Refining a minibinder against a Dyadobacter EthD protein

The target was an EthD domain-containing protein from Dyadobacter: MFKITVIYPRTAEDDFNIGYYIDSHTPMIKELLGPYGLVKVDVEVGIAGAAPGSEPPYELICGIYFNDLVSLQTGMDAQGPTLIADVPNFTSVIPTMQISRVE

The starting minibinder had 89 residues: SSLEKRLESIKKKISDSKDEWQKISSPPLSLIKAMEKIEKELDEYGKEAPEDGKEVKRLKARLSALISLAFIMSNPEVQELVKKEKENN

A model of the two together, with the target as the first chain:
Amino acid sequence: MFKITVIYPRTAEDDFNIGYYIDSHTPMIKELLGPYGLVKVDVEVGIAGAAPGSEPPYELICGIYFNDLVSLQTGMDAQGPTLIADVPNFTSVIPTMQISRVE
Amino acid sequence: SSLEKRLESIKKKISDSKDEWQKISSPPLSLIKAMEKIEKELDEYGKEAPEDGKEVKRLKARLSALISLAFIMSNPEVQELVKKEKENN
Repeated sequence: MFKITVIYPRTAEDDFNIGYYIDSHTPMIKELLGPYGLVKVDVEVGIAGAAPGSEPPYELICGIYFNDLVSLQTGMDAQGPTLIADVPNFTSVIPTMQISRVE
Repeated sequence: SSLEKRLESIKKKISDSKDEWQKISSPPLSLIKAMEKIEKELDEYGKEAPEDGKEVKRLKARLSALISLAFIMSNPEVQELVKKEKENN
């Protein structure tokens, strides 16, 4: 199993609409990638950091899972630009990304 | 700025990738078109948009996210693993 992880760092500017991400963007991910063998989407909303009383370092973390890399590549080639075109509707935060094998 | 450095890095990677893509039989055409569209939008952005506006910052996030996806999908280690997966299916 493989996933693409999208991480939105927490910034001082607080320009992240979590409600939109959950109610609009996440359903869009499921709808557009479902035909490409999407397994699941995980959305993690930051609650706390590791140091006492600290803020979480990440506002939101999204995991997008596929059984194989061919399906992940095919889905991202077909729908990635459309999904990313929605980013201006919920944030000005620059995300970081990686592909991982899920053991 | 860090965004400008990322965009210069992307332009170089697009150029280097075009050289590599001429050597392979199945280039990632949708990804190439997305990278070229980013370059055009960036050039237009520099001429028209206010630097500090909220809409401008959100457009920069969109462009940076698309650049990051383009880097991941063109990564040689990812492409090699995909190729091996196709050969085993």

Nothing here was measured in a laboratory; structures and binding effects alike are computational predictions.

Round 1 made two substitutions in the binder, Trp21→Phe and Gly53→Ala, and the result ranked far better than the start. Trp21, in helix 1, had made no steady contact with the target, whereas the smaller phenylalanine rested on target Pro81. Binder Lys18 also settled against target Pro81, Thr82 and Ala85. Position 53 stayed out of the interface, though alanine may have steadied helix 3. Either change could have contributed, and both were carried forward in the incumbent, the best design so far.

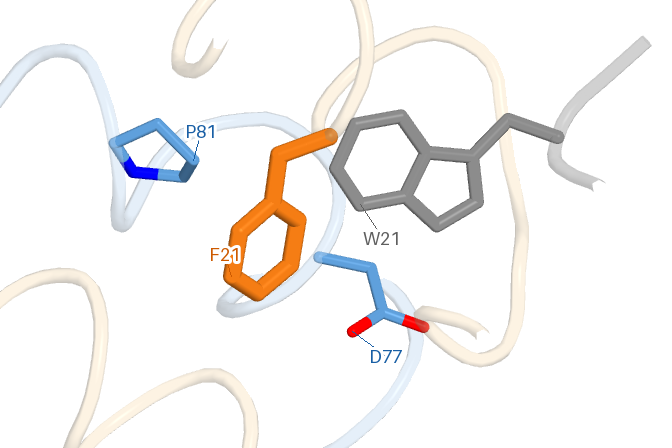
Trp21→Phe near target Asp77 and Pro81, with the old binder laid onto the new pose, the old side chain gray, the new one orange and target residues blue. Here and below, any dashes link polar atoms that lie close in one sampled model; only those that persist from model to model count as bonds in the text.

Round 2 tried Gln22→Ser and Glu85→Phe. Predicted binding was far weaker, so the incumbent stayed. In helix 1, Gln22 had hydrogen-bonded to target Thr82 and the backbone of Ala78, while the shorter serine hardly reached the surface. In helix 4, Glu85 had hydrogen-bonded to the backbone of target Leu69 and Val70. Phenylalanine removed a negative charge close to target Asp68 but could not form those bonds, which may have mattered more.

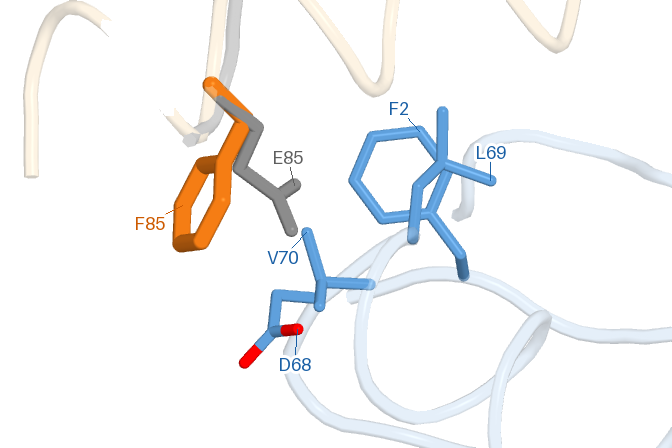
Glu85→Phe beside target Phe2, Asp68, Leu69 and Val70.

Round 3 paired Lys18→Val with Lys57→Arg, ranked worse and was dropped. Lys18 had stretched across target Pro81, Thr82 and Ala85, but valine reached only Pro81. In helix 3, arginine kept the positive charge of Lys57 yet lost its salt bridge to target Glu13, suggesting that geometry counted as well as charge.

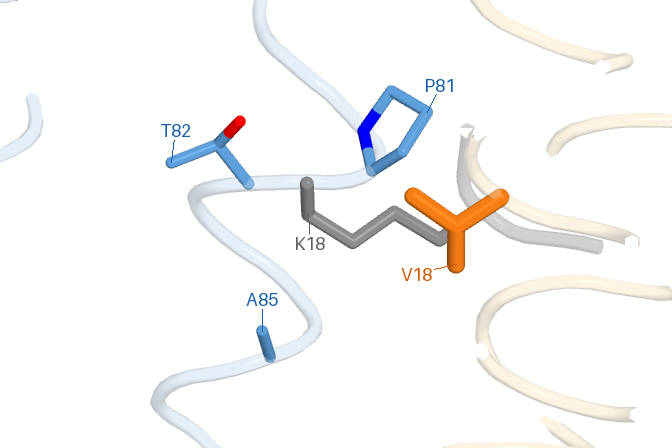
Lys18→Val with target Pro81, Thr82 and Ala85.

In round 4, Ile24→Val and Ile72→Leu improved predicted binding. Binder loop position 24 only grazed target Asp77 before and after. In helix 3, Ile72 had lain against target strand residues Met97, Gln98 and Ile99; leucine kept the latter two and traded Met97 for Ile4. Branching farther from the backbone may have suited this largely hydrophobic surface, although the valine's share was not separated out. Both substitutions joined the incumbent.

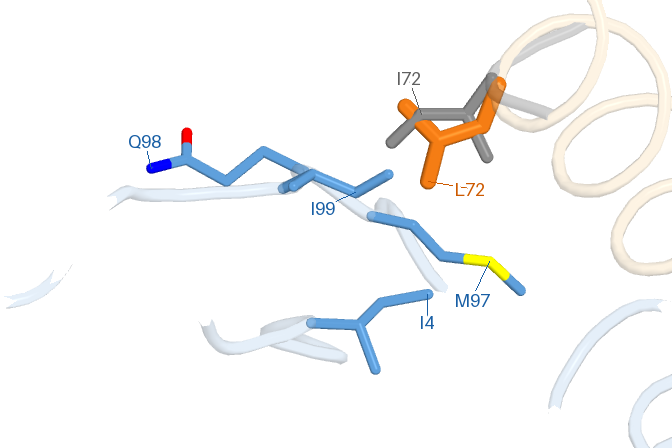
Ile72→Leu among target Ile4, Met97, Gln98 and Ile99.

Round 5 introduced Arg58→Gln and Gln79→Phe, with a strongly negative predicted effect. Arg58, in helix 3, had formed a salt bridge with target Asp15, hydrogen-bonded to the backbone of Asp15 and Pro88, and lain along Pro88, Thr91 and Ser92. Glutamine merely brushed that patch. In helix 4, replacing Gln79 removed a hydrogen bond to target Gln73, and the new ring found no lasting partner. Neither change was kept.

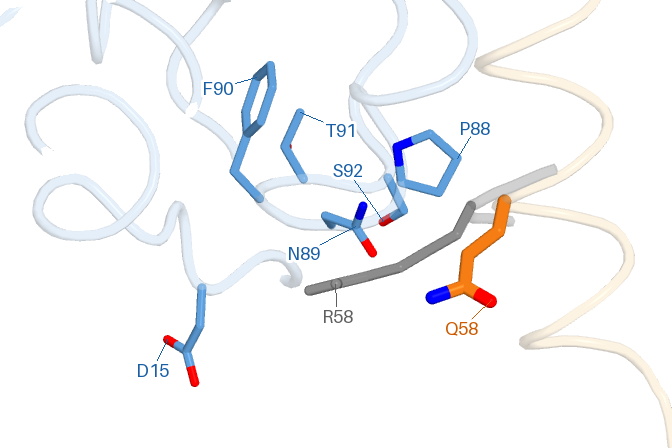
Arg58→Gln near target Asp15 and the stretch from Pro88 to Ser92.

With Ser25→Lys and Ala65→Trp, round 6 ranked far worse than the incumbent. Binder loop position 25 remained at the fringe of target Asp77. Ala65, in helix 3, had sat against target Ile84 and Pro95, and tryptophan also reached Val6, Tyr8, Val87 and Met97. However, binder Arg58 lost its salt bridge and its bond to the target Pro88 backbone. The bulky ring may have gained its contacts by displacing the helix.

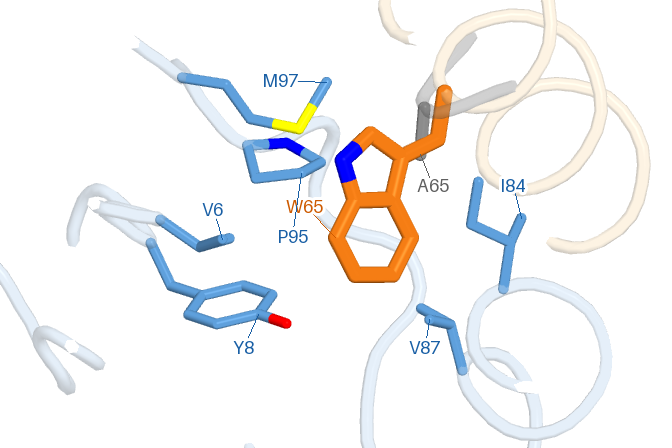
Ala65→Trp among target Val6, Tyr8, Ile84, Val87, Pro95 and Met97.

Round 7 combined Leu66→Ile and Val82→Phe, and the design was predicted to bind much more weakly. In helix 3, Leu66 had touched target Pro81 and Ile84, but isoleucine held only Ile84. In helix 4, phenylalanine added target Leu72 to the Leu69 and Gln73 that valine had covered. New hydrogen bonds appeared elsewhere, but binder Lys18 lost target Thr82 and Ala85, and binder Arg58 lost its salt bridge, hinting at a shifted fit. The incumbent stood.

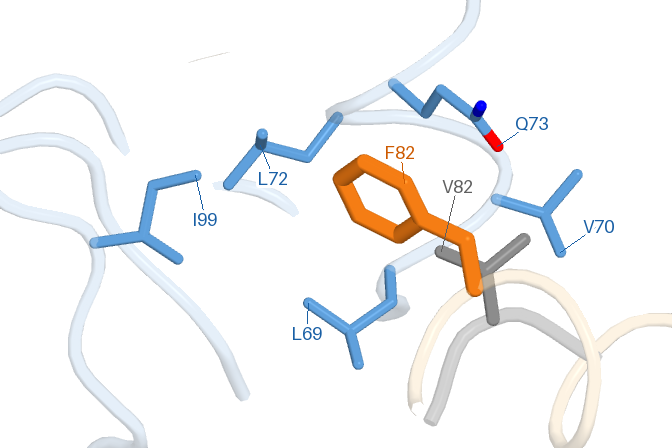
Val82→Phe beside target Leu69, Val70, Leu72, Gln73 and Ile99.

Round 8 put Ser25→Asn together with Leu66→Ile and ranked far worse. The asparagine only skimmed target Gln73 and Asp77. Isoleucine again lost target Pro81, and the salt bridges of binder Lys57 and Arg58 both disappeared. Two rejected designs sharing this substitution suggested that position 66 needed leucine's shape, though it was never tested alone.

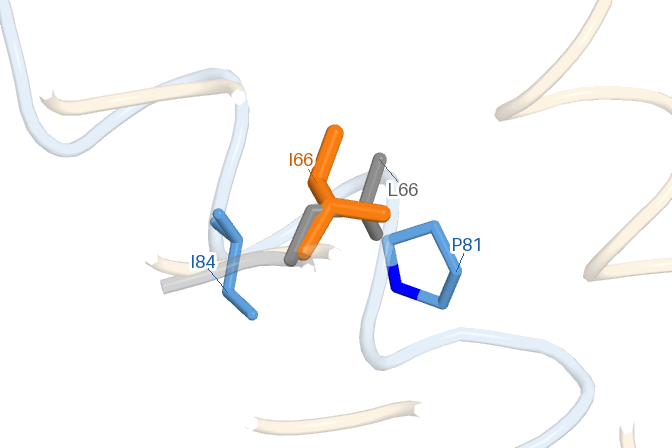
Leu66→Ile with target Pro81 and Ile84.

Arg58→Asn and Leu69→His came in round 9, and predicted binding was greatly reduced. The short asparagine lost the arginine's salt bridge and backbone hydrogen bonds. Binder Leu69, in helix 3, had nestled against target Met76, Gly80 and Ile84. Histidine kept these and added a hydrogen bond to the Met76 backbone, but a polar ring may have been a poor match for so nonpolar a patch. The pair was discarded.

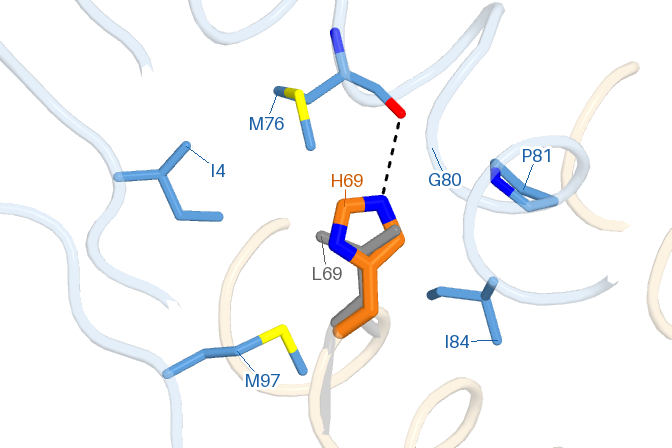
Binder Leu69→His near target residues including Met76, Gly80 and Ile84.

Round 10 tested Arg58→Lys and Met73→Phe, which ranked worse and left the incumbent in place. Lysine still lay against target Pro88 and Ser92 but reproduced neither arginine's salt bridge nor its hydrogen bonds. In helix 3, Met73 had contacted target Gln73, Met76 and Asp77; phenylalanine gave up Asp77 for Leu72 and Ile99. Binder Leu72 and Val82 lost target Gln98 and Gln73 respectively, perhaps because the rigid ring crowded them.

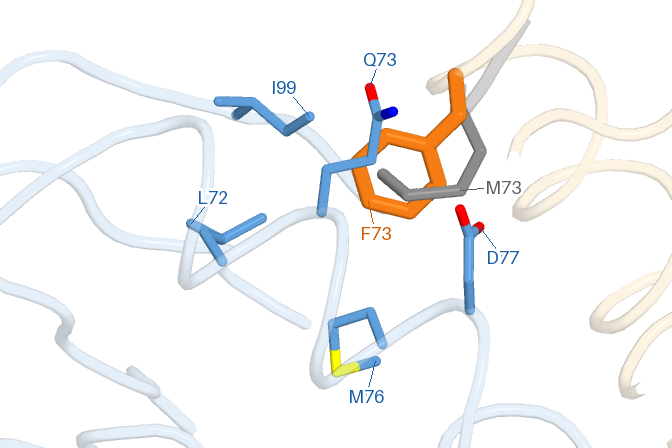
Binder Met73→Phe among target Leu72, Gln73, Met76, Asp77 and Ile99.

In round 11, Ser25→Tyr and Arg58→Tyr left predicted binding essentially unchanged, and the incumbent remained. Tyr58 lacked arginine's polar bonds but still covered target Pro88, Thr91 and Ser92. Tyr25 reached target Gln73, and the backbone of binder Ser26 gained a hydrogen bond to target Asp77. Either broad coverage supplied much of what position 58 needed, or gains in the binder's loop offset a loss there.

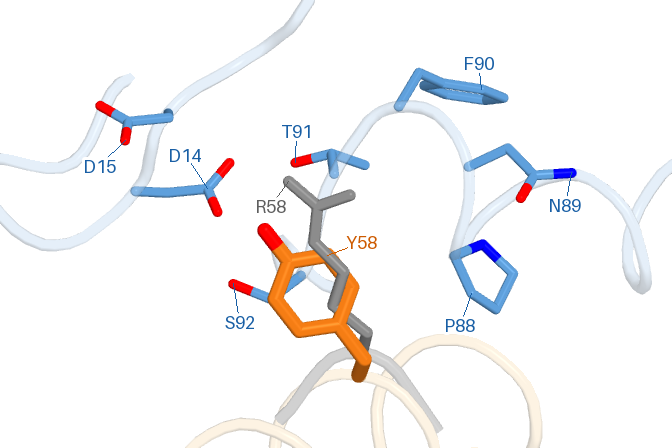
Arg58→Tyr near target Asp14, Asp15 and Pro88 through Ser92.

Round 12 made Lys57→Leu and Leu69→Phe, and the predicted effect was negative. Leucine could not keep the salt bridge to target Glu13. Phenylalanine extended position 69's reach to target Ile4, Pro81 and Met97, but binder Ala61 came away from target Ile94, and binder Arg62 and Ala65 from target Ile84. The larger side chain may have propped helix 3 off the surface. Neither substitution was retained.

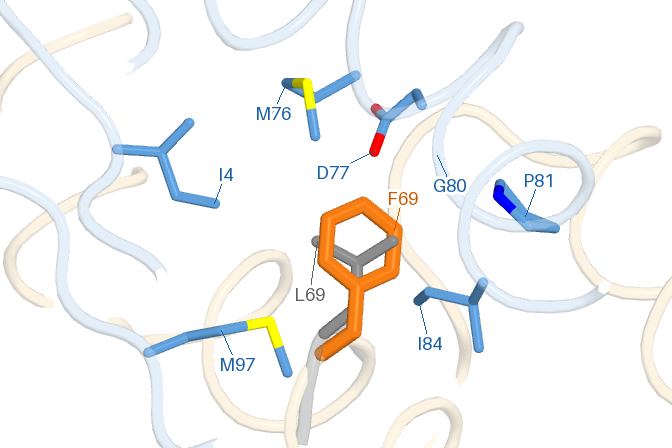
Binder Leu69→Phe with target residues including Ile4, Met76, Pro81, Ile84 and Met97.

For round 13, the substitutions were Ala65→Gly and Glu85→Phe; predicted binding was far weaker than the incumbent's. Without alanine's methyl group, position 65 no longer sat firmly on target Ile84 and Pro95, and glycine also tends to loosen helices. Phe85 again forfeited the backbone hydrogen bonds to target Leu69 and Val70, while binder Arg58 lost its salt bridge. Both changes plausibly carried a cost.

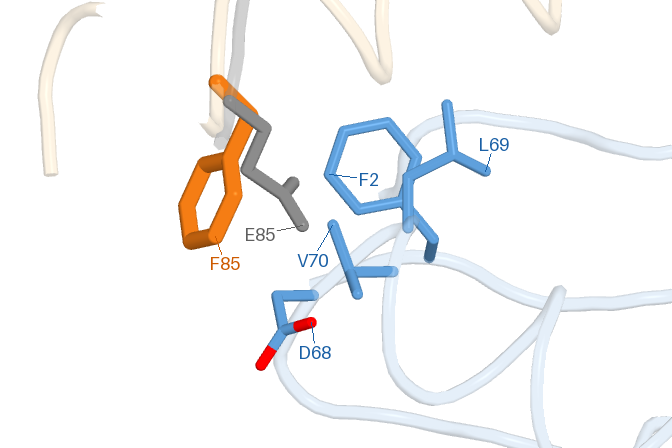
Glu85→Phe alongside target Phe2, Asp68, Leu69 and Val70.

Round 14, with Lys54→Tyr and Leu69→Trp, ranked far worse and was set aside. In helix 3, tyrosine replaced the salt bridge between Lys54 and target Asp15 with a hydrogen bond. Tryptophan bonded to the target Met76 backbone and spread onto Asp77, Pro81 and Met97. Meanwhile binder Phe21, Ala61 and Met73 lost target Pro81, Ile94 and Asp77 respectively, so bulk at position 69 again seemed to come at the expense of other residues.

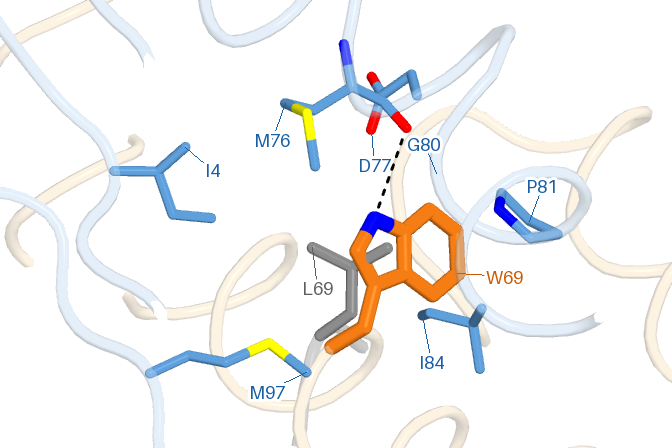
Binder Leu69→Trp near target residues including Met76, Asp77, Pro81, Ile84 and Met97.

Round 15 brought Leu69→Met and Met73→Glu, which sharply reduced predicted binding. Methionine kept leucine's contacts and added target Pro81, giving no obvious sign of trouble. Glutamate gave up the packing of Met73 and placed a negative charge near target Asp77, while binder Gln79 lost its hydrogen bond to target Gln73. The glutamate looked the likelier cause, though that was not isolated. The incumbent held.

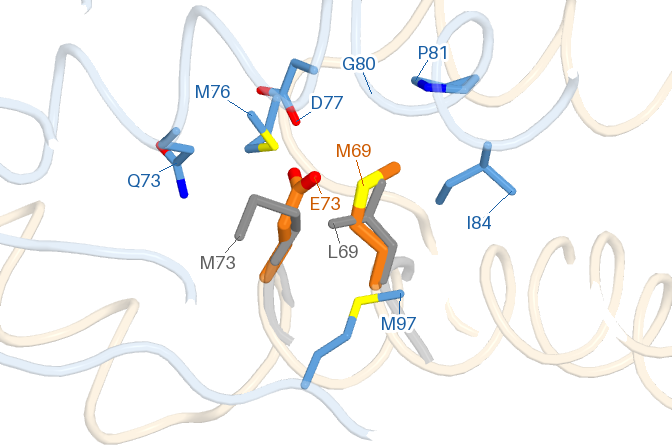
Binder Leu69→Met and Met73→Glu with target residues including Gln73, Met76, Asp77 and Pro81.

Round 16 tried Asp52→Phe and Phe71→Tyr. The design was predicted to bind more tightly and became the incumbent. Neither position 52, in a binder loop, nor position 71, in helix 3, had a steady contact with the target before or after, so the contacts did not explain the gain.

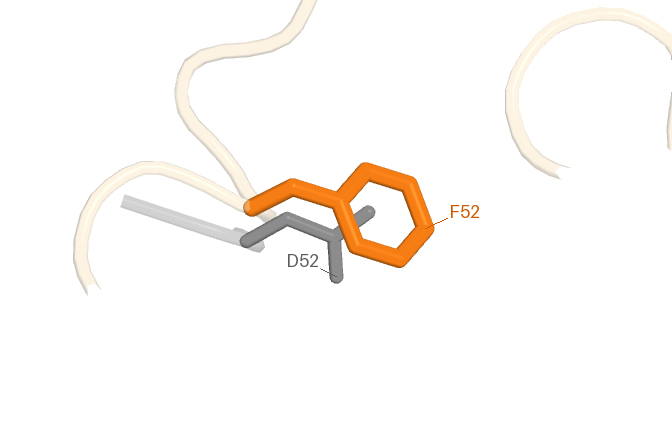
Asp52→Phe, with no target residue close enough to be drawn.

The round 16 design was the best overall. It carried Trp21→Phe, Ile24→Val, Asp52→Phe, Gly53→Ala, Phe71→Tyr and Ile72→Leu, ranked far better than the start, and had a confidently predicted interface.

Its sequence was: SSLEKRLESIKKKISDSKDEFQKVSSPPLSLIKAMEKIEKELDEYGKEAPEFAKEVKRLKARLSALISLAYLMSNPEVQELVKKEKENN

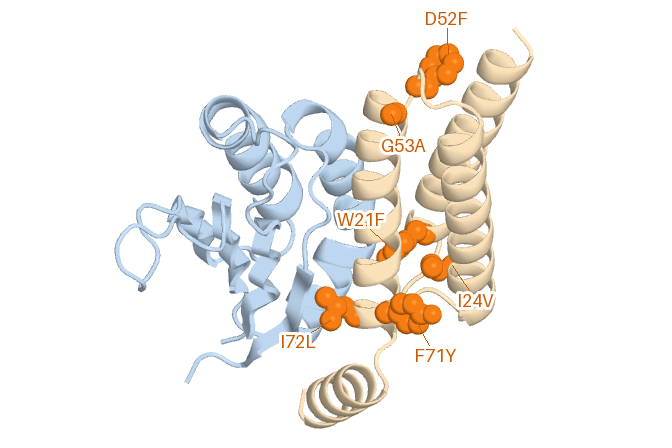
The whole final complex, with the target pale blue, the binder pale orange and side chains that differ from the start as orange spheres.

Against this target, the predictions favor a helix 3 lined with modestly sized nonpolar side chains: Ala65 against target Ile84 and Pro95, Leu66 against target Pro81 and Ile84, Leu69 against target Met76, Gly80 and Ile84, Leu72 on the target's strands, and Met73 beside target Met76. From helix 1, Phe21 and the long Lys18 help cover target Pro81.

Around that core, they favor polar side chains with enough reach: Gln22 to target Ala78 and Thr82, Lys57 to target Glu13, Gln79 to target Gln73, and Glu85 to the backbone of target Leu69 and Val70. Position 58 appears to need a large side chain spanning target Pro88, Thr91 and Ser92. Arginine serves, and tyrosine may too; the salt bridge to target Asp15, absent from the final model, seems less essential.

Because substitutions came in pairs, these preferences are inferences. With that caution, the predictions argue against rings at binder positions 65, 69, 73, 82 and 85, glycine at 65, isoleucine at 66, a negative charge at 73, and shortening the polar side chains at the rim. Larger side chains in the core repeatedly touched more of the target, yet the designs carrying them ranked worse.